User: The site on this target, a transcriptional regulator from Hyphomicrobiales, includes a leucine lying among polar neighbours. How does a 78-residue minibinder approach it?

Target: MSERDKAFDALKRARLAAGGASAIARHLGLTPQAVLQWRSVPPERVLDVERLTGVSRYDLRPDVFGQRPEVA

Starting binder: MSEIDALYDELADILGEGANPEAVTRVVRRALRSDNKDLKKELEKIVKHYYKTSPDREAAEVLRRAYKAEYKKAKAAQ

The predicted pose of the binder on its target:
Amino acid sequence: MSERDKAFDALKRARLAAGGASAIARHLGLTPQAVLQWRSVPPERVLDVERLTGVSRYDLRPDVFGQRPEVA
Amino acid sequence: MSEIDALYDELADILGEGANPEAVTRVVRRALRSDNKDLKKELEKIVKHYYKTSPDREAAEVLRRAYKAEYKKAKAAQ
């Protein structure tokens, strides 16, 4: 599964966890039309979406945050 | 979840997964045939905004074409 497919799947999980695209929009002060266009969570929103939904930044945008650190 | 919220979520999934024309058509048809006039208004806003702003031109065309076709069908069914 490509990083792009992973990022989209993570976005879908985040929408489900938050109660929908409109819920994410309300929480972040965005329009639902803006969230509708997302193919992945924009880099500047990733940490806020992680906090809101529990979906990891490493899943939401692996191209930005790289590989999940290994737990020691 | 409201009908409008559900419309946004269904379209977000479908349009992000390659904009399957049959799937887009089913969602658009349901919205246009609903007794909920706010749903029809919101769908029109979505179609116009998405076509104007989306970088995915193929998905934007699929949505616009489905809207036009289903609008005609819904009008004829009245």

Reply: That leucine is target L36, and the binder meets it from helices 1 and 3. Nearby are the target's helical Q33 and Q37 and its loop residue R39, while K12 and R15 offer positive charge on another helix. All structures and outcomes here are computed, not measured. Each step alters the template, meaning the best design so far.

User: Binder S54, in a loop, hydrogen-bonds through its backbone to target Q37. How does S54->A affect the favourability of binding?

Reply: It is predicted to be about the same, so the template stays. Alanine rests against Q37, and binder H49 gains a hydrogen bond to that glutamine, perhaps offsetting the lost one.

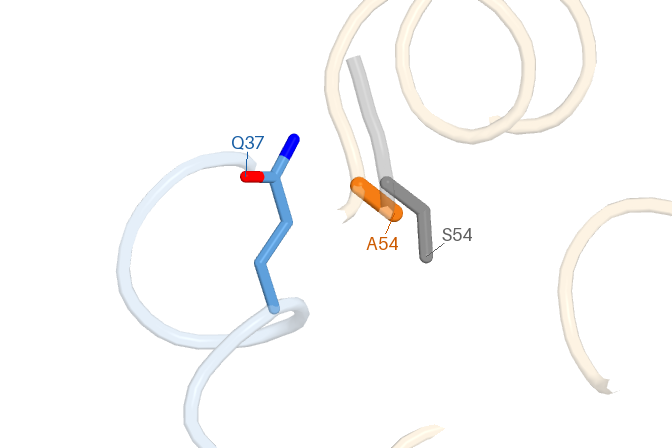
S54->A beside target Q37, with the old side chain gray, the new one orange and target residues blue. The close-ups each come from a single predicted structure, whose polar contacts are dashed; the text goes by what most predictions agree on, which may be fewer bonds.

User: Y8, on binder helix 1, lies against target P32, Q33 and L36 and hydrogen-bonds to Q33. If Y8->H were the only difference, would binding remain the same?

Reply: No, predicted binding falls sharply. Histidine touches only P32, so it apparently cannot replace tyrosine's combination of a broad ring and a far-reaching hydroxyl.

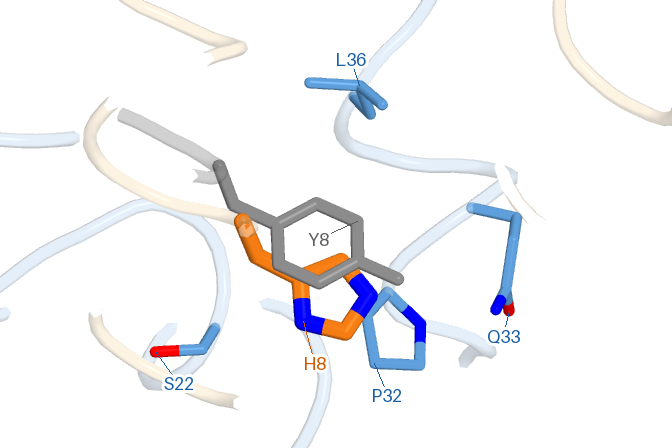
Y8->H with target S22, P32, Q33 and L36.

User: Binder D9, also on helix 1, touches target G20 and hydrogen-bonds to the backbone of A21. Would D9->N be an upgrade?

Reply: No, a predicted downgrade. Asparagine keeps both contacts, so they don't explain it. The missing negative charge may matter, with target R15 nearby.

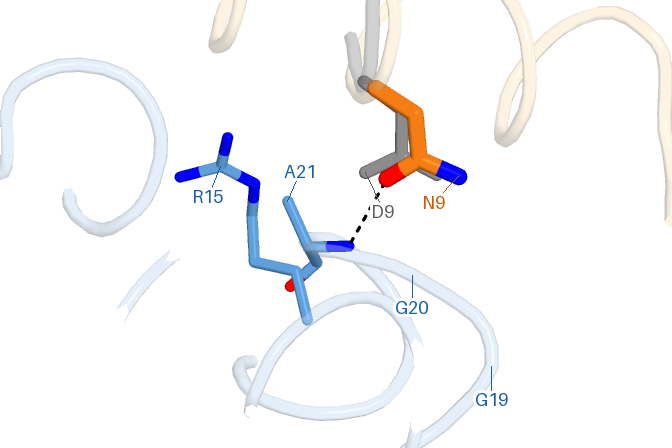
D9->N with target R15, G19, G20 and A21.

User: On the same binder helix, D5 touches and hydrogen-bonds to target S22. Can I order D5->W without worrying about losing binding?

Reply: No, binding is expected to drop steeply, and the complex cannot be modelled reliably. A bulky indole may simply not fit where a small polar group meets the serine.

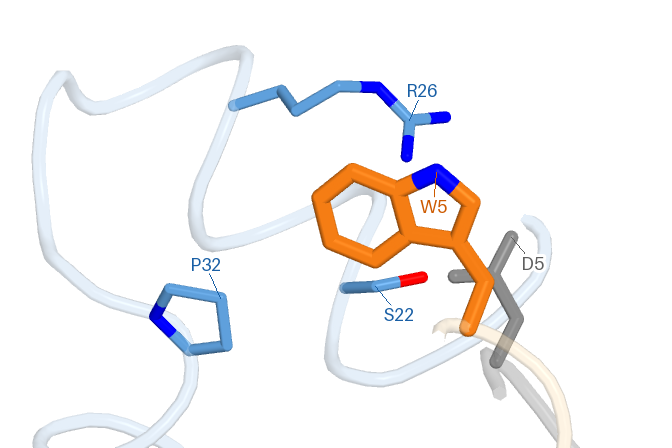
D5->W with target S22, R26 and P32.

User: Take Y8->E with L11->M, both on binder helix 1. Y8 covers target P32, Q33 and L36, while L11 only grazes L36. Would that binder hold on more firmly?

Reply: No, far less firmly in the prediction, with no dependable placement on the target. Putting a charge against proline and leucine is a plausible cause, but the two changes cannot be separated.

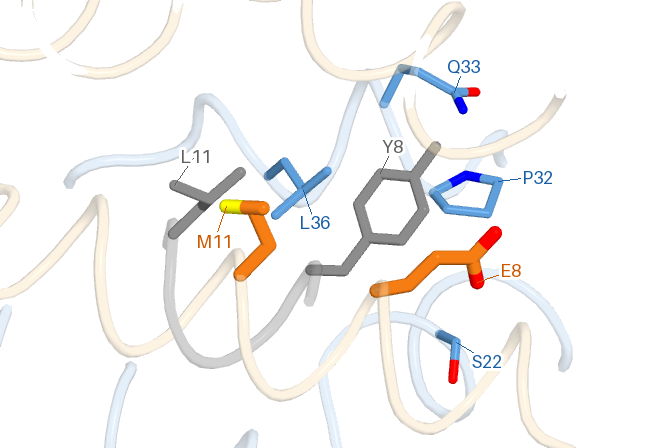
Y8->E and L11->M with target S22, P32, Q33 and L36.

User: H49, on binder helix 3, leans against target Q33. After H49->S, is binding more or less avid?

Reply: More avid, the modelling suggests, and this becomes the template. Serine still touches Q33. A small polar side chain may sit more easily beside the target's glutamines, though the contacts show no clear cause.

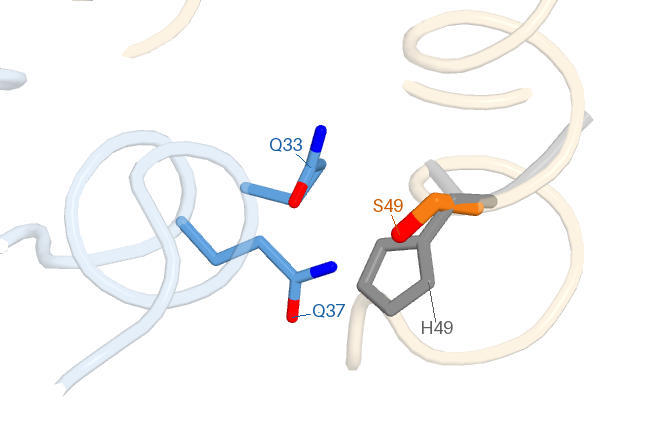
H49->S with target Q33 and Q37.

User: Neither binder N20, in a loop, nor R64, on helix 4, makes lasting contact with the target. What do N20->S and R64->W together do to the favourability of binding?

Reply: It goes up in the prediction, and both are carried forward. Neither new residue engages the target steadily, so the contacts leave the gain unexplained, and neither change can claim it alone.

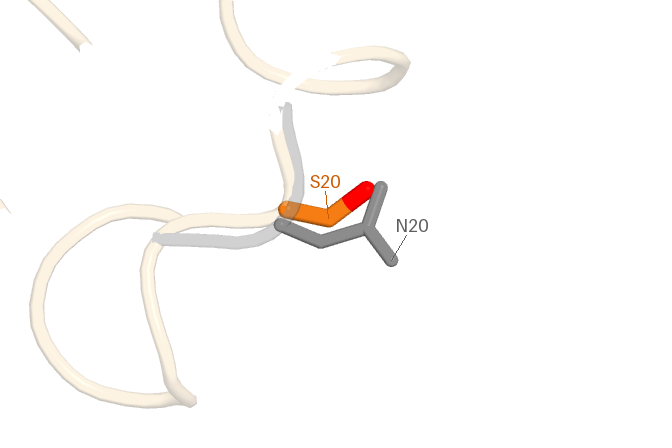
N20->S, with no target residue close enough to draw.

User: Binder M1 brushes target G19 and G20, and the binder's loop residue D56 forms a salt bridge with target R39. With M1->P and D56->Y as the only differences, would binding stay the same?

Reply: No, it is predicted to increase, and both join the template. P1 has no persistent target contact, Y56 lies against R39, and binder A12 now touches target L36. An aromatic ring can pair well with arginine's flat, charged end, although this step does not isolate the tyrosine.

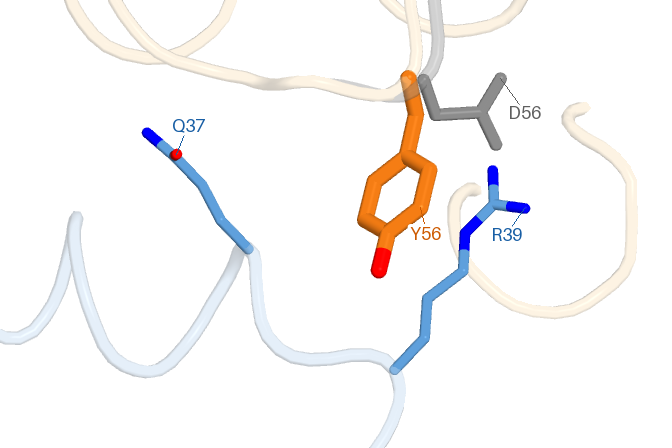
D56->Y with target Q37 and R39.

User: Suppose binder Y56, now resting on target R39, undergoes Y56->E. Is that an upgrade?

Reply: No, a large predicted downgrade. Glutamate touches R39 without forming a salt bridge. Binder G16 gains a backbone hydrogen bond to R39, but the template's bond from the L15 backbone to that arginine disappears, as does A12's contact with target L36. Opposite charge alone seems a poor substitute for the ring.

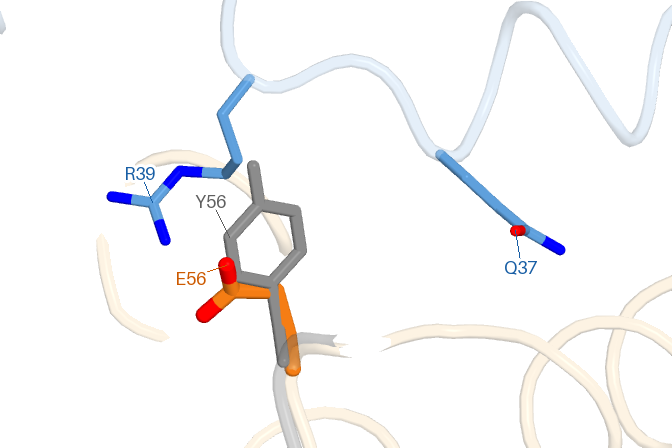
Y56->E with target Q37 and R39.

User: Can I order Y56->K, replacing that same ring against target R39, without losing binding?

Reply: No, expect a large drop. Lysine still touches R39, but binder L15 again loses its bond there, and A12 trades target L36 for R15. Charge repulsion may contribute, but since glutamate also fares badly, the missing ring is the likelier shared cause.

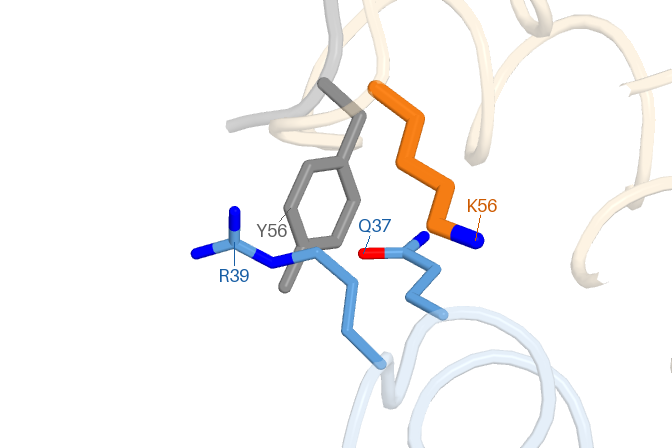
Y56->K with target Q37 and R39.

User: Binder S20 has no regular target contact, and Y56 sits against target R39. Would restoring the originals, S20->N and Y56->D, give a firmer hold?

Reply: No, the computed hold is less firm. N20 stays clear of the target, D56 recovers its salt bridge with R39, and binder A12 leaves target L36. This fits a preference for tyrosine at 56, though position 20 may share the responsibility.

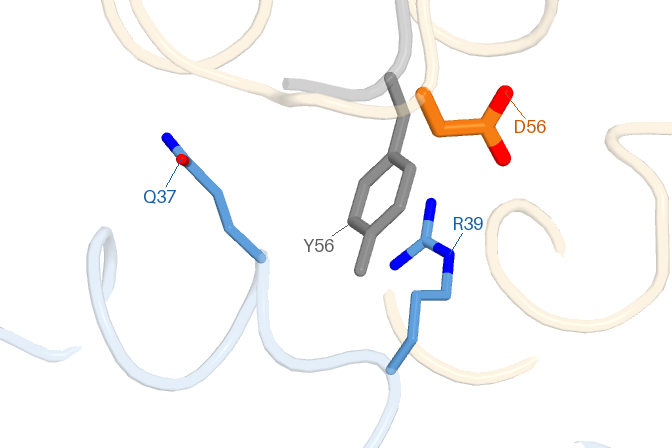
Y56->D with target Q37 and R39.

User: Y8->G removes the binder side chain spanning target P32, Q33 and L36. Is binding more or less avid afterwards?

Reply: Less avid, by the prediction. Glycine only skims L36, and the hydrogen bond to Q33 is gone. Binder K45 now touches target Q33 and Y50 hydrogen-bonds to target R39, which may cushion the loss of the ring.

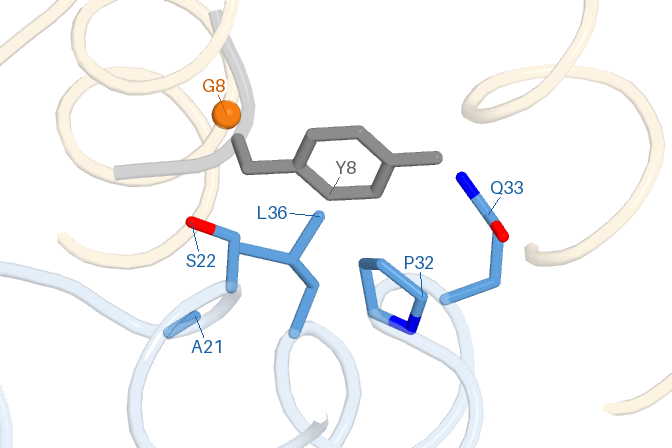
Y8->G with target A21, S22, P32, Q33 and L36.

User: On binder helix 1, D13 forms a salt bridge with target R15, and the L15 backbone bonds to target R39. How do D13->P and L15->I affect favourability?

Reply: It goes down greatly in the model. P13 hardly reaches R15, and I15 touches target L36 instead of bonding to R39. Binder D9 loses the salt bridge it makes with R15 in the template, and A12 loses L36. D5 and D9 rearrange around target S22, with D5 gaining a salt bridge to target R26. Proline probably distorts the helix besides removing a charge, but either change could contribute.

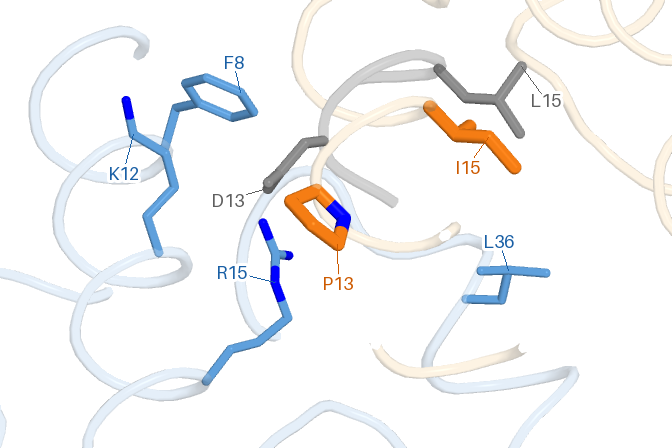
D13->P and L15->I with target F8, K12, R15 and L36.

User: Binder D9 pairs with target R15 and meets G20 and A21, while E17, further along helix 1, touches target F8 and pairs with K12. Would binding be the same with D9->T and E17->K?

Reply: No, it is predicted to decrease greatly, and no trustworthy arrangement emerges. Removing one acid and reversing another probably spoils the match to this positive patch, though their shares are unknown.

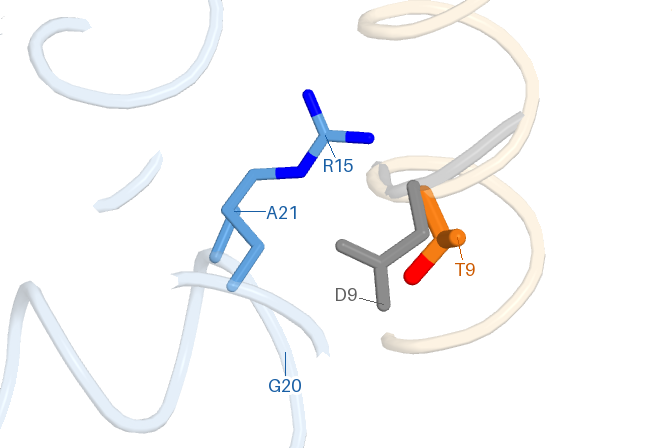
D9->T, laid onto the earlier design's pose, with target R15, G20 and A21.

User: Y50, on binder helix 3, lies against target L36 and Q37, and Y56 against target R39. Would Y50->F with Y56->L be an upgrade?

Reply: No, a major downgrade in predicted binding. F50 keeps its neighbours, and L56 touches Q37 and R39. Yet binder L15 loses its bond to R39, and A12 moves from target L36 to R15, just as with lysine at 56. That points tentatively to the lost ring, without clearing F50.

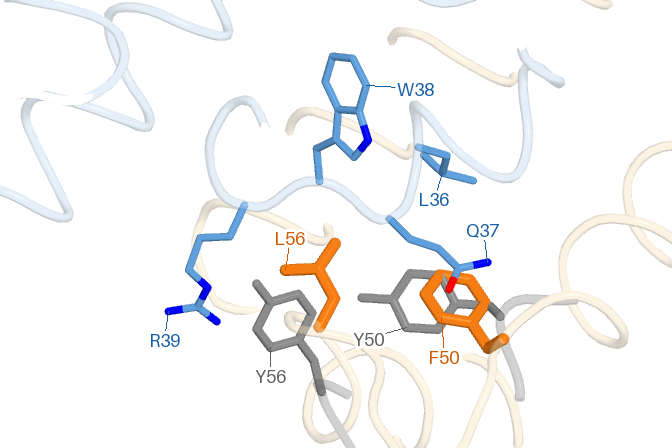
Y50->F and Y56->L with target L36, Q37, W38 and R39.

User: Can I safely order D13->S, which replaces the binder aspartate paired with target R15?

Reply: No, predicted binding drops heavily. Serine makes only glancing contact with target F8, K12 and R15, and binder A12 loses target L36. As a lone change, it suggests that the salt bridge matters even without a proline disturbing the helix.

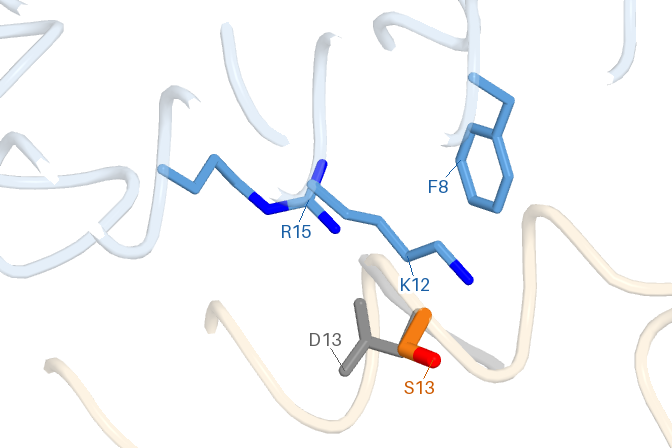
D13->S with target F8, K12 and R15.

User: I46, on binder helix 3, nestles against target L36. Would I46->K make the binder hold more firmly?

Reply: No, much less firmly in the computation, which finds no convincing binding geometry. Lysine probably brings a poorly solvated charge into a hydrophobic contact.

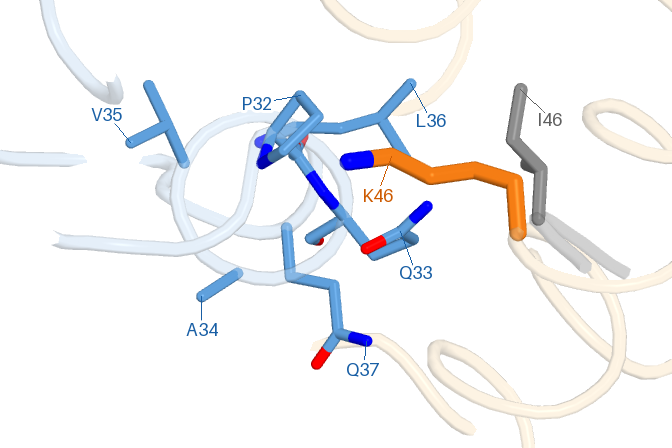
I46->K, laid onto the earlier design's pose, with target P32, Q33, L36 and Q37.

User: G16, on binder helix 1, lightly touches target F8 and R39, and Y50 meets target L36 and Q37. After G16->S and Y50->I, is binding more or less avid?

Reply: Much less avid, according to the model. S16 touches F8 and hydrogen-bonds to target R15, while I50 keeps the tyrosine's partners. Elsewhere, binder D5 gains target R26, P55 gains R39, and A12 shifts from L36 to R15. However, D9's salt bridge to R15 and L15's bond to R39 both vanish. The interface seems to settle less favourably, and either change might be responsible.

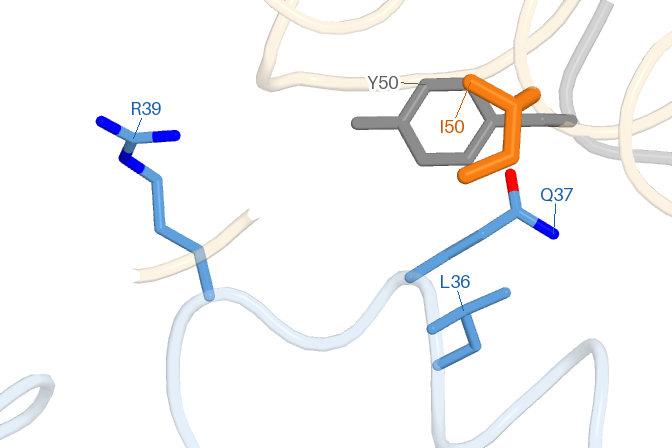
Y50->I with target L36, Q37 and R39.

User: Which design is best overall, and what does this target want?

Reply: The template carrying M1->P, N20->S, H49->S, D56->Y and R64->W is predicted to bind far better than the start, with a confidently modelled interface.

Final binder: PSEIDALYDELADILGEGASPEAVTRVVRRALRSDNKDLKKELEKIVKSYYKTSPYREAAEVLWRAYKAEYKKAKAAQ

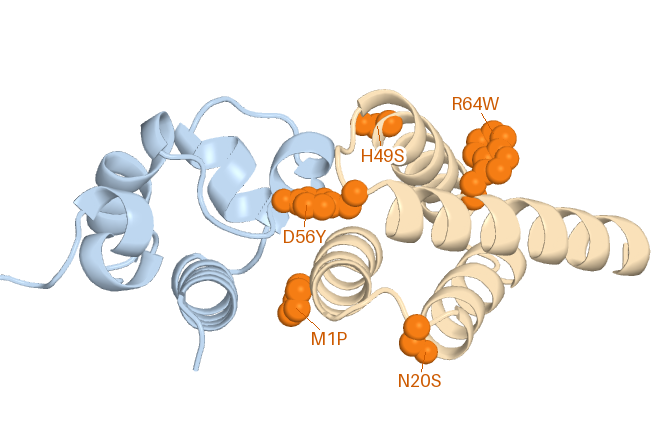
The final complex, with the target pale blue, the binder pale orange and side chains that differ from the start as orange spheres.

The predictions favor hydrophobic cover for target L36 from binder Y8, A12, I46 and Y50, with Y8 also spanning target P32 and bonding to Q33. They favor acids at binder 9 and 13 facing target R15. E17 pairs with target K12 and D5 bonds to target S22, though E17, like Y50, is never changed alone.

The target's glutamines take polar partners: binder E42 for Q33, and S49 and T53 for Q37, with serine preferred to histidine at 49. At target R39, the models favor tyrosine at binder 56, alongside the backbone bond from L15. They argue against tryptophan at binder 5, shrinking Y8, neutralizing D9 or D13, putting lysine at 46, and trading the ring at 56 for a charged side chain.